Q: The target is PIR Superfamily Protein, from Caudoviricetes: MKSCYSERPEMIQKLDDNSYAFNYNIEEVKKDDETYYECEQVIINESNINDDSIIRDVLLNNWDVNQQLKMVNDYFAYKLGLNKDEMCKTRYENFLDFRSKLKTSVTKSII

The starting binder is a nanobody, numbered sequentially: EVQLVESGGGVVQPGGSLRLSCVASRINFFLSLMAWYRQTPGNQRDWLATITVLGRTNYADSVKGRFTVSRDNAKNTVYLQMNSLRPEDTALYYCRDDFLDYWGQGTLVTVSS

In silico complex, binder last:
């Protein structure tokens, strides 16, 4: 979900005792005389968070469990020669590339 | 909503080059596996190339070495550089956002003397 801020938001923002906002792909937008920030946001309804829980929840926000399982199964069908559609390979590569980018961002934000 | 607009098609001589552009909405572009396809009349769309969010590319054997896909995430744009064009490359070229399953309207490439 897109969110808009007047100041650059923190990547991880505590909202209350039981939730956090994770803000990623933060971009500065200049429009006429105003500067503001847009980002993608995922709300994490957990009292305690860590790298793995953030990554899991962000991935699930974009691909549900069934979609993730399908990509894995399609990839293995491709590797075993049971499916020759290159899209089965490239979809899983794209998922892993996004996960890698996300993991780098999350690791830098958590102490 | 998300829209994909291809451009850069035209008429070129065999051996010539063209660069196609595909401008996408910013929504989910950071997740999108972008792809190029082409279609001749009476046939299904043929996959040509993909580019992942981190720039990992894959090509169909028919275009490998002649076509290069690239992306500029700041401009929400994907490019297809087509070199050493042949008459058999004449087709309607589409970009696709595979994450959202959206297609552009296509841009025509004609390779003839």
């Amino acid at each position: 979900m897109k969110s808009c801020y007047s100041e650059r938001p923190e990547m991880i923002q505590k909202l209350d005792d039981n939730s956090y906002a994770f803000n990623y792909n933060i971009e500065e937008v200049k429009k006429d005389d105003e500067t503001y920030y847009e980002c993608e946001q995922v709300i994490i309804n957990e009292s305690n968070i860590n790298d793995d829980s953030i990554i899991r929840d962000v991935l699930l926000n974009n691909w549900d469990v069934n979609q993730q399982l399908k990509m894995v199964n399609d990839y293995f069908a491709y590797k075993l020669g049971l499916n020759k559609d290159e899209m089965c390979k490239t979809r899983y590569e794209n998922f892993l590339d996004f996960r890698s980018k996300l993991k780098t961002s999350v690791t830098k934000s958590i102490i | 909503e998300v829209q994909l607009v291809e451009s850069g098609g035209g008429v070129v001589q065999p051996g010539g080059s063209l660069r196609l552009s595909c401008v996408a909405s910013r929504i989910n572009f950071f997740l999108s596996l972008m792809a190029w396809y082409r279609q001749t009349p009476g046939n299904q769309r043929d996959w040509l190339a993909t580019i992942t969010v981190l720039g990992r590319t894959n090509y169909a054997d028919s275009v490998k070495g002649r076509f290069t896909v690239s992306r500029d995430n700041a401009k929400n744009t994907v490019y297809l550089q087509m070199n050493s064009l042949r008459p058999e490359d004449t087709a309607l070229y589409y970009c696709r956002d595979d994450f959202l399953d959206y297609w552009g309207q296509g841009t025509l490439v004609t390779v003839s003397s």

A: All structures and binding effects here are model predictions, so experiments might show something different.

Q: Are the binder mutations Arg56 to Tyr and Phe99 to Gln tolerated without loss of affinity?

A: No, predicted affinity falls sharply. Arg56 in CDR2 forms a salt bridge with target Asp97, and Phe99 in CDR3 rests against target Asn62 and Trp63. The variant has no reliable pose, and the two effects cannot be separated.

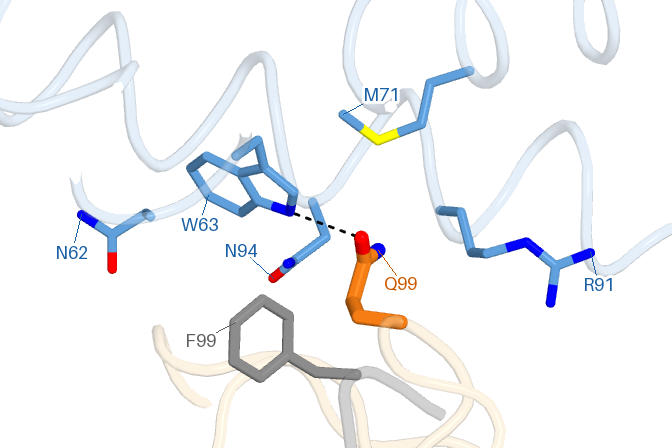
Phe99 to Gln near target Asn62 and Trp63, with the old side chain gray, the new one orange and target residues blue. Dashes in these pictures mark polar contacts in a single prediction; the description keeps to bonds found in a majority of the models.

Q: What happens to binding with Leu33 to Lys?

A: It is predicted to get much weaker. Leu33 in CDR1 nestles among target Met87, Thr90, Arg91 and Asn94. Lysine's placement is uncertain, but burying a positive charge beside that arginine is probably costly.

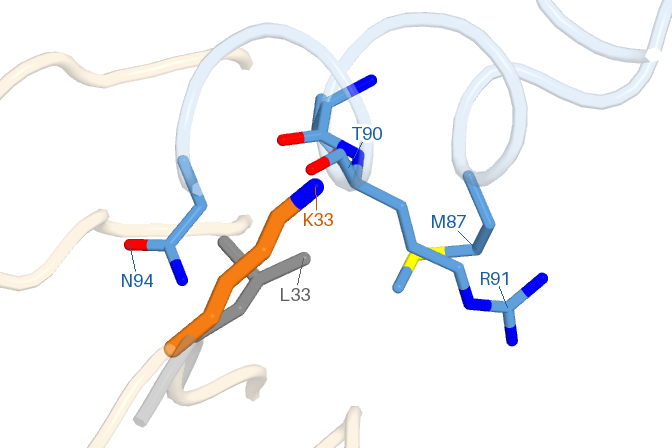
Leu33 to Lys, overlaid on the earlier pose, near target Met87 and Arg91.

Q: Would Val53 to Ile with Leu54 to Gly bind more weakly or more strongly?

A: Far more weakly, by prediction, with no dependable pose. Both CDR2 residues originally touch target Asp97, with Val53 also reaching target Phe98 and Leu54 target Lys101. Glycine may sacrifice packing, or isoleucine may crowd the helix.

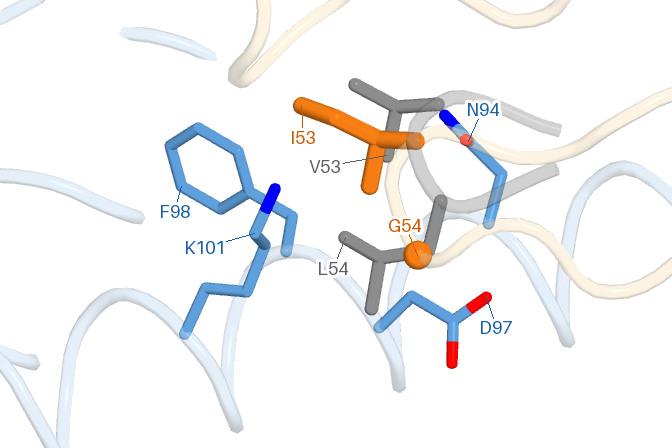
Val53 to Ile and Leu54 to Gly near target Asp97, Phe98 and Lys101.

Q: Is Phe30 to Leu with Thr52 to Arg better, worse or the same?

A: Much worse for predicted binding. Phe30 in CDR1 lies against target Asn25 and Phe98, while Thr52 in CDR2 hydrogen-bonds to target Asp97. The new contacts are uncertain, but arginine may be too long for threonine's niche, and leucine offers less surface than a ring.

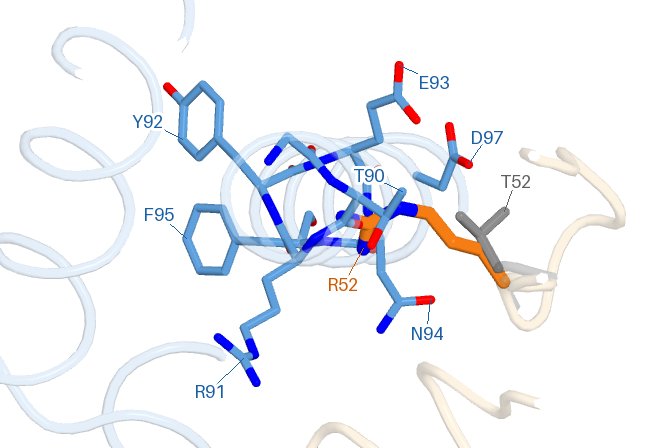
Thr52 to Arg, overlaid on the earlier pose, near target Glu93, Asn94 and Asp97.

Q: Arg56 to Leu would impair recognition of the target. True?

A: True, predicted recognition suffers badly, and no convincing pose emerges. Arg56 lies along target Glu93 and pairs with target Asp97. Leucine, like the earlier tyrosine, lacks the positive charge that seems to suit this acidic patch.

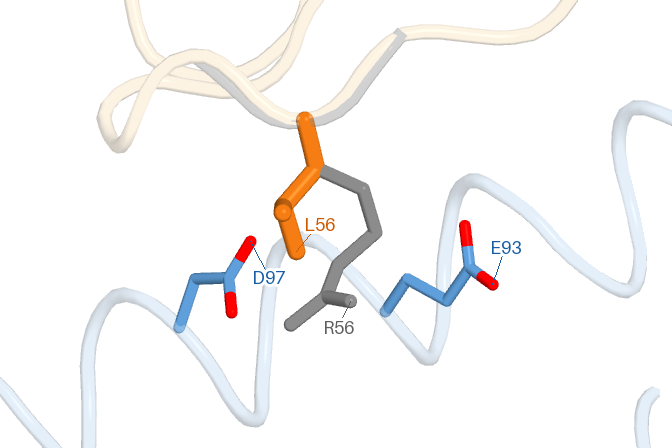
Arg56 to Leu, overlaid on the earlier pose, near target Glu93 and Asp97.

Q: Does affinity survive Phe30 to Leu with Leu54 to Asn?

A: No, a large loss is predicted. The variant cannot be placed reliably. Removing the ring beside target Phe98 could matter, as could losing leucine's packing against target Asp97 and Lys101.

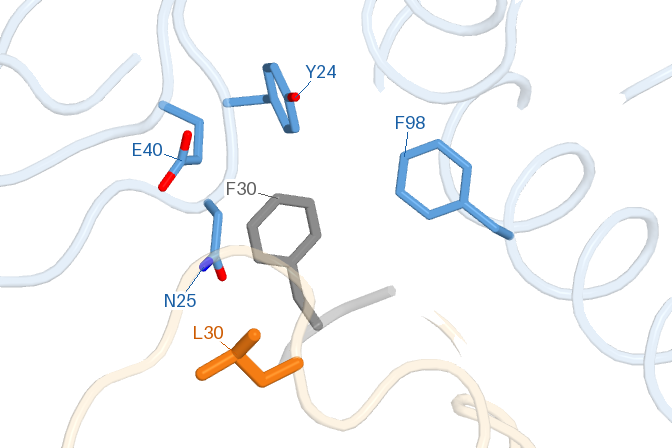
Phe30 to Leu, overlaid on the earlier pose, near target Asn25 and Phe98.

Q: What happens if we go with Phe99 to Thr?

A: Predicted binding improves, and this replaces the start as the best design so far. Threonine keeps the contact with target Trp63 but gives up target Asn62, and binder Arg26 leaves both a repulsion with target Lys2 and a salt bridge with target Glu27. These changes do not clearly explain the gain.

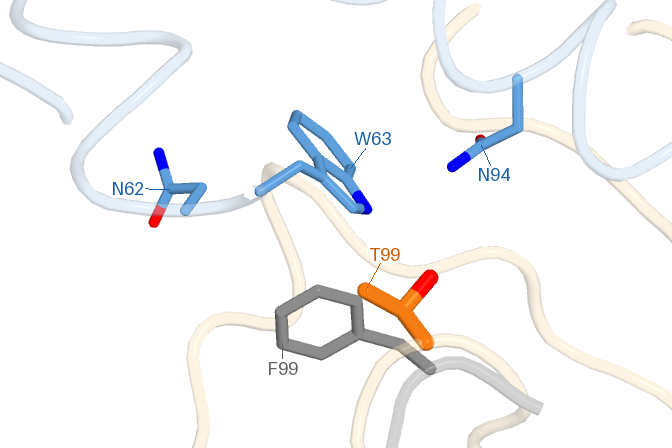
Phe99 to Thr near target Asn62 and Trp63.

Q: Would adding Phe30 to Trp and Asn58 to His weaken or strengthen binding?

A: Probably neither; predicted binding is roughly equal, so neither is kept. Tryptophan touches target Tyr24, Asn25 and Phe98, as phenylalanine does. In CDR2, histidine retains asparagine's hydrogen bond to target Glu93 but trades the one to target Lys89 for packing.

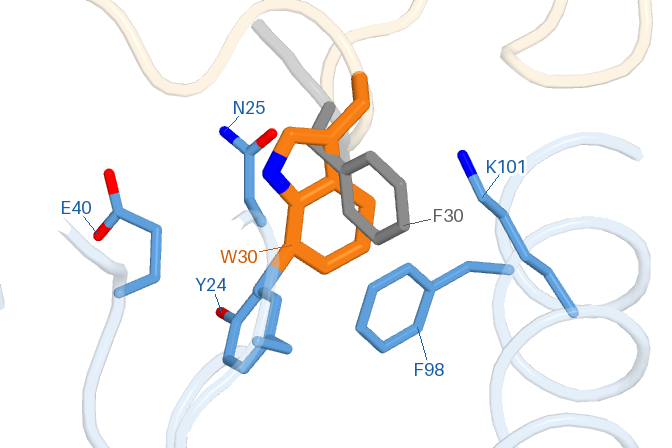
Phe30 to Trp near target Tyr24, Asn25 and Phe98.

Q: Is Phe30 to Trp with Leu31 to Arg better than the best design so far, worse or the same?

A: Better in the prediction, and both carry forward. Trp30 now also reaches target Lys101 and Leu102. Arg31 in CDR1 preserves leucine's contacts with target Trp63, Asn94 and Phe98 and adds hydrogen bonds to target Asn62. Its long stem and polar tip plausibly suit this mixed surface, though either mutation could drive the gain.

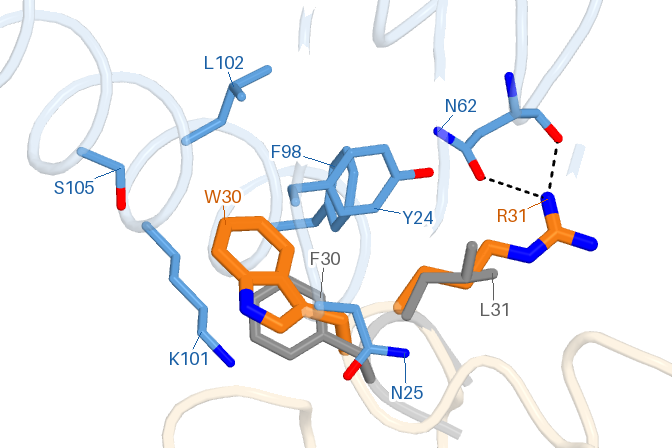
Phe30 to Trp and Leu31 to Arg near target Asn62, Phe98 and Lys101.

Q: Ser32 to Ala with Leu100 to Ser would impair recognition. True?

A: Not true; predicted recognition improves, and both are kept. Binder position 32 in CDR1 only grazes target Asn94 before and after, and position 100 in CDR3 makes no lasting contact. Binder Trp30 loses touch with target Leu102. The contacts leave this gain unexplained.

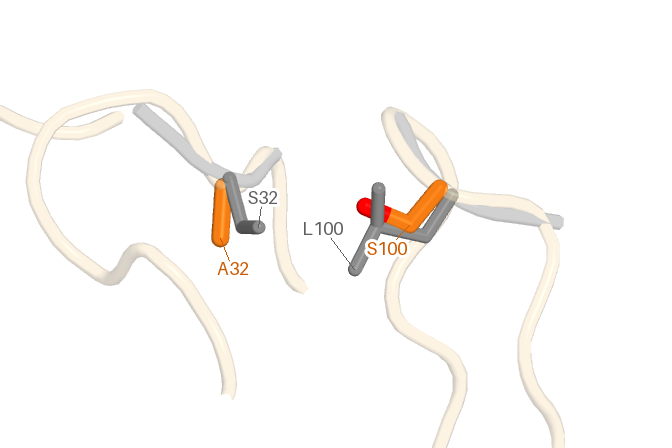
Ser32 to Ala and Leu100 to Ser, with no target residue close enough to draw.

Q: Is Leu33 to Ser tolerated?

A: No, modelled affinity drops steeply. Leucine touches target Thr90, Arg91 and Asn94, whereas serine reaches only the last, probably leaving a gap. New contacts elsewhere, including a salt bridge from binder Arg96 to target Asp85, do not compensate.

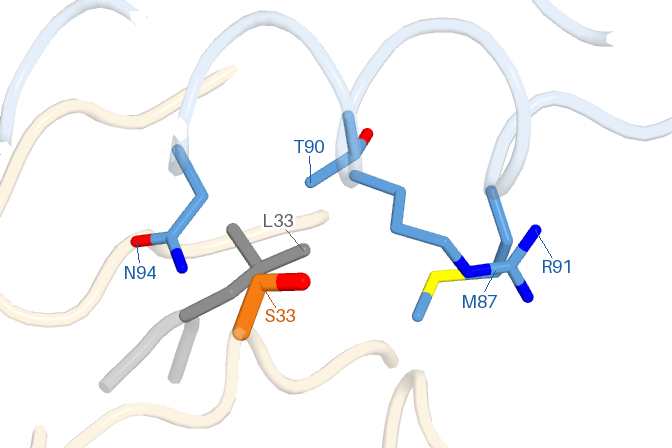
Leu33 to Ser near target Thr90, Arg91 and Asn94.

Q: What does Leu33 to Arg do to binding?

A: Computed binding gets much weaker, with no trustworthy pose. As with lysine, the likely trouble is a long, positive side chain replacing nonpolar packing beside target Arg91.

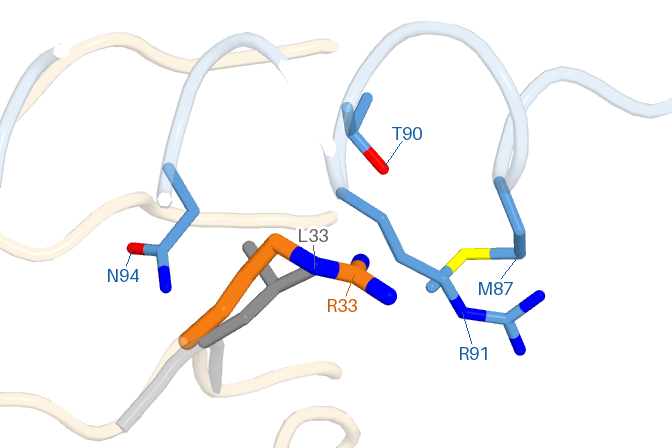
Leu33 to Arg, overlaid on the earlier pose, near target Thr90 and Arg91.

Q: Would Thr50 to Lys with Leu54 to Phe be weaker or stronger?

A: Much weaker, the prediction says. Thr50 in CDR2 sits against target Met87 and Thr90, and Leu54 against target Asp97 and Lys101. Either larger replacement might crowd the helix, but the new arrangement is unresolved.

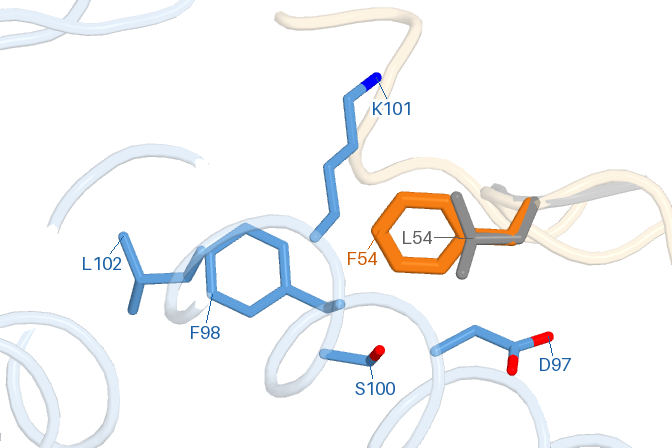
Leu54 to Phe, overlaid on the earlier pose, near target Asp97 and Lys101.

Q: Is Asn28 to Asp with Leu33 to Phe better, worse or the same?

A: Far worse for expected binding. Asn28 in CDR1 hydrogen-bonds to target Tyr24; aspartate loses that bond and puts a negative charge near target Glu40. Phenylalanine keeps leucine's contacts and adds target Met87. Repulsion is a plausible cause, though the ring's bulk may also hurt.

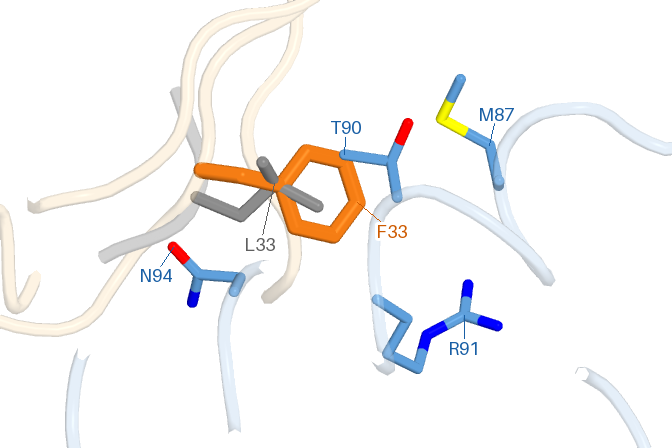
Leu33 to Phe near target Met87, Thr90, Arg91 and Asn94.

Q: Ile27 to Val with Ala32 to Pro would impair recognition. True?

A: True, predicted recognition declines. Valine loses isoleucine's faint contact with target Asn25, while proline, like alanine, just brushes target Asn94. The contacts explain little; either mutation might disturb the shape of CDR1.

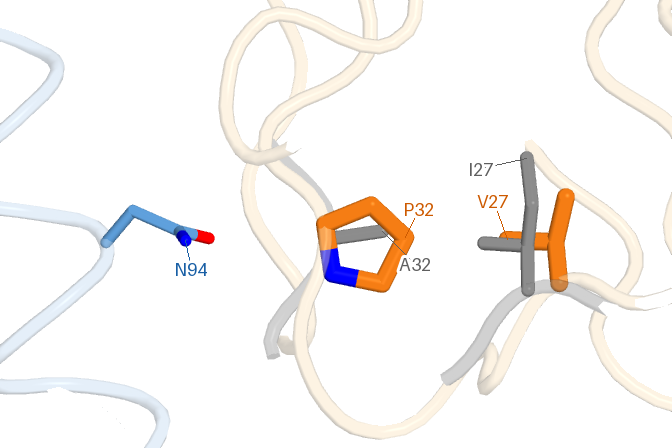
Ile27 to Val and Ala32 to Pro, with target Asn94.

Q: Is Val53 to Asn tolerated without loss of affinity?

A: Yes, predicted affinity is about unchanged, so valine stays. Asparagine still lies against target Asp97 and Phe98 and adds hydrogen bonds to target Asn94, Phe98 and Lys101. These may only repay the cost of taking a polar group out of water.

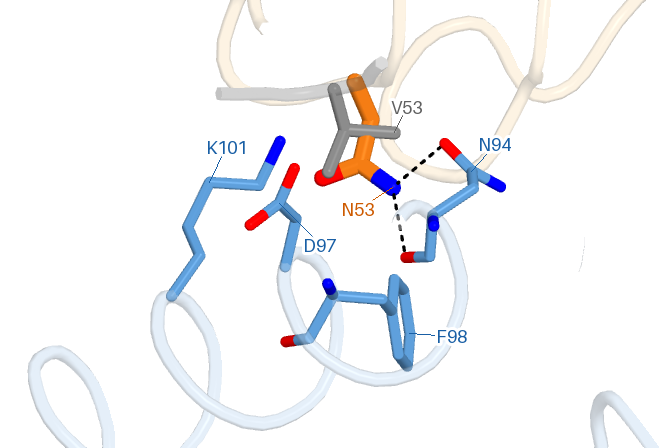
Val53 to Asn near target Asn94, Phe98 and Lys101.

Q: What happens with Arg31 to Leu and Asn58 to His?

A: Predicted binding gets weaker. Leucine loses arginine's hydrogen bond to the backbone of target Asn62 and its contact with target Trp63, while histidine again drops the hydrogen bond to target Lys89. Since His58 appears earlier in a neutral pair, losing Arg31 is the likelier cause, though it is not isolated.

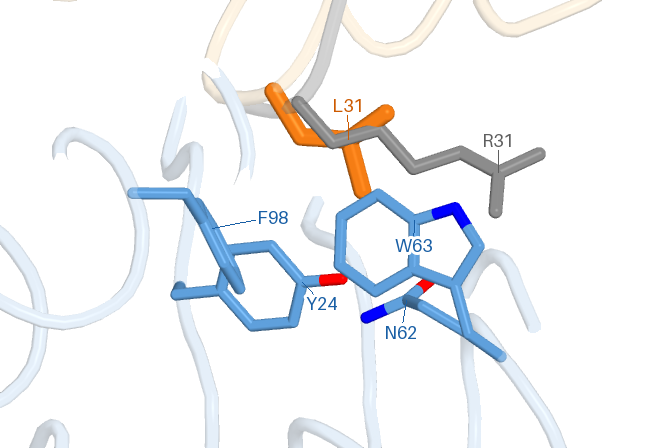
Arg31 to Leu near target Asn62, Trp63 and Phe98.

Q: Which design is best overall?

A: The one combining Phe30 to Trp, Leu31 to Arg, Ser32 to Ala, Phe99 to Thr and Leu100 to Ser. It is predicted to bind far better than the start, with a confidently modelled interface.

Its sequence is: EVQLVESGGGVVQPGGSLRLSCVASRINFWRALMAWYRQTPGNQRDWLATITVLGRTNYADSVKGRFTVSRDNAKNTVYLQMNSLRPEDTALYYCRDDTSDYWGQGTLVTVSS

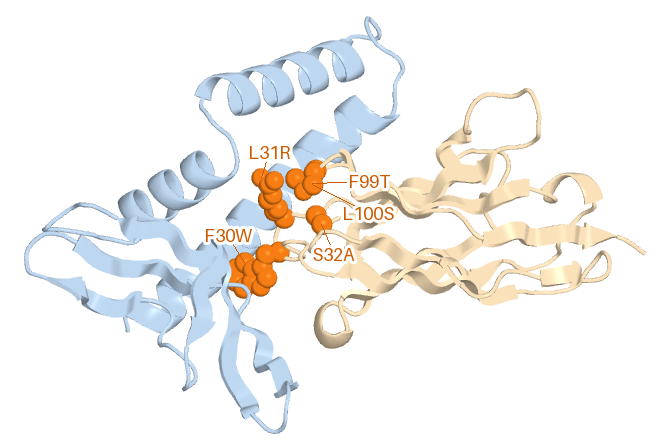
The final complex, with the target pale blue, the binder pale orange and the mutated side chains as orange spheres.

Q: What does this target want from a binder?

A: The predictions favor CDR1 and CDR2 fitted along the target's helical surface from Glu86 to Lys101. The clearest preferences are a medium-sized nonpolar side chain at binder position 33, where leucine beats serine, lysine and arginine, and a positive Arg56 facing target Asp97. At binder position 99, threonine is preferred to phenylalanine.

Paired mutations give less certain support for a large aromatic at binder position 30, arginine at 31 reaching target Asn62, neutral asparagine at 28, compact threonines at 50 and 52, and leucine at 54. Binder Ala32 and Ser100 help as a pair despite little contact, and position 53 accepts valine or asparagine.

The predictions argue against shrinking or charging binder Leu33 and against replacing Arg56 with an uncharged residue. More tentatively, they disfavor negative charge near target Glu40, proline at binder position 32, and long basic side chains in place of the CDR2 threonines at 50 and 52.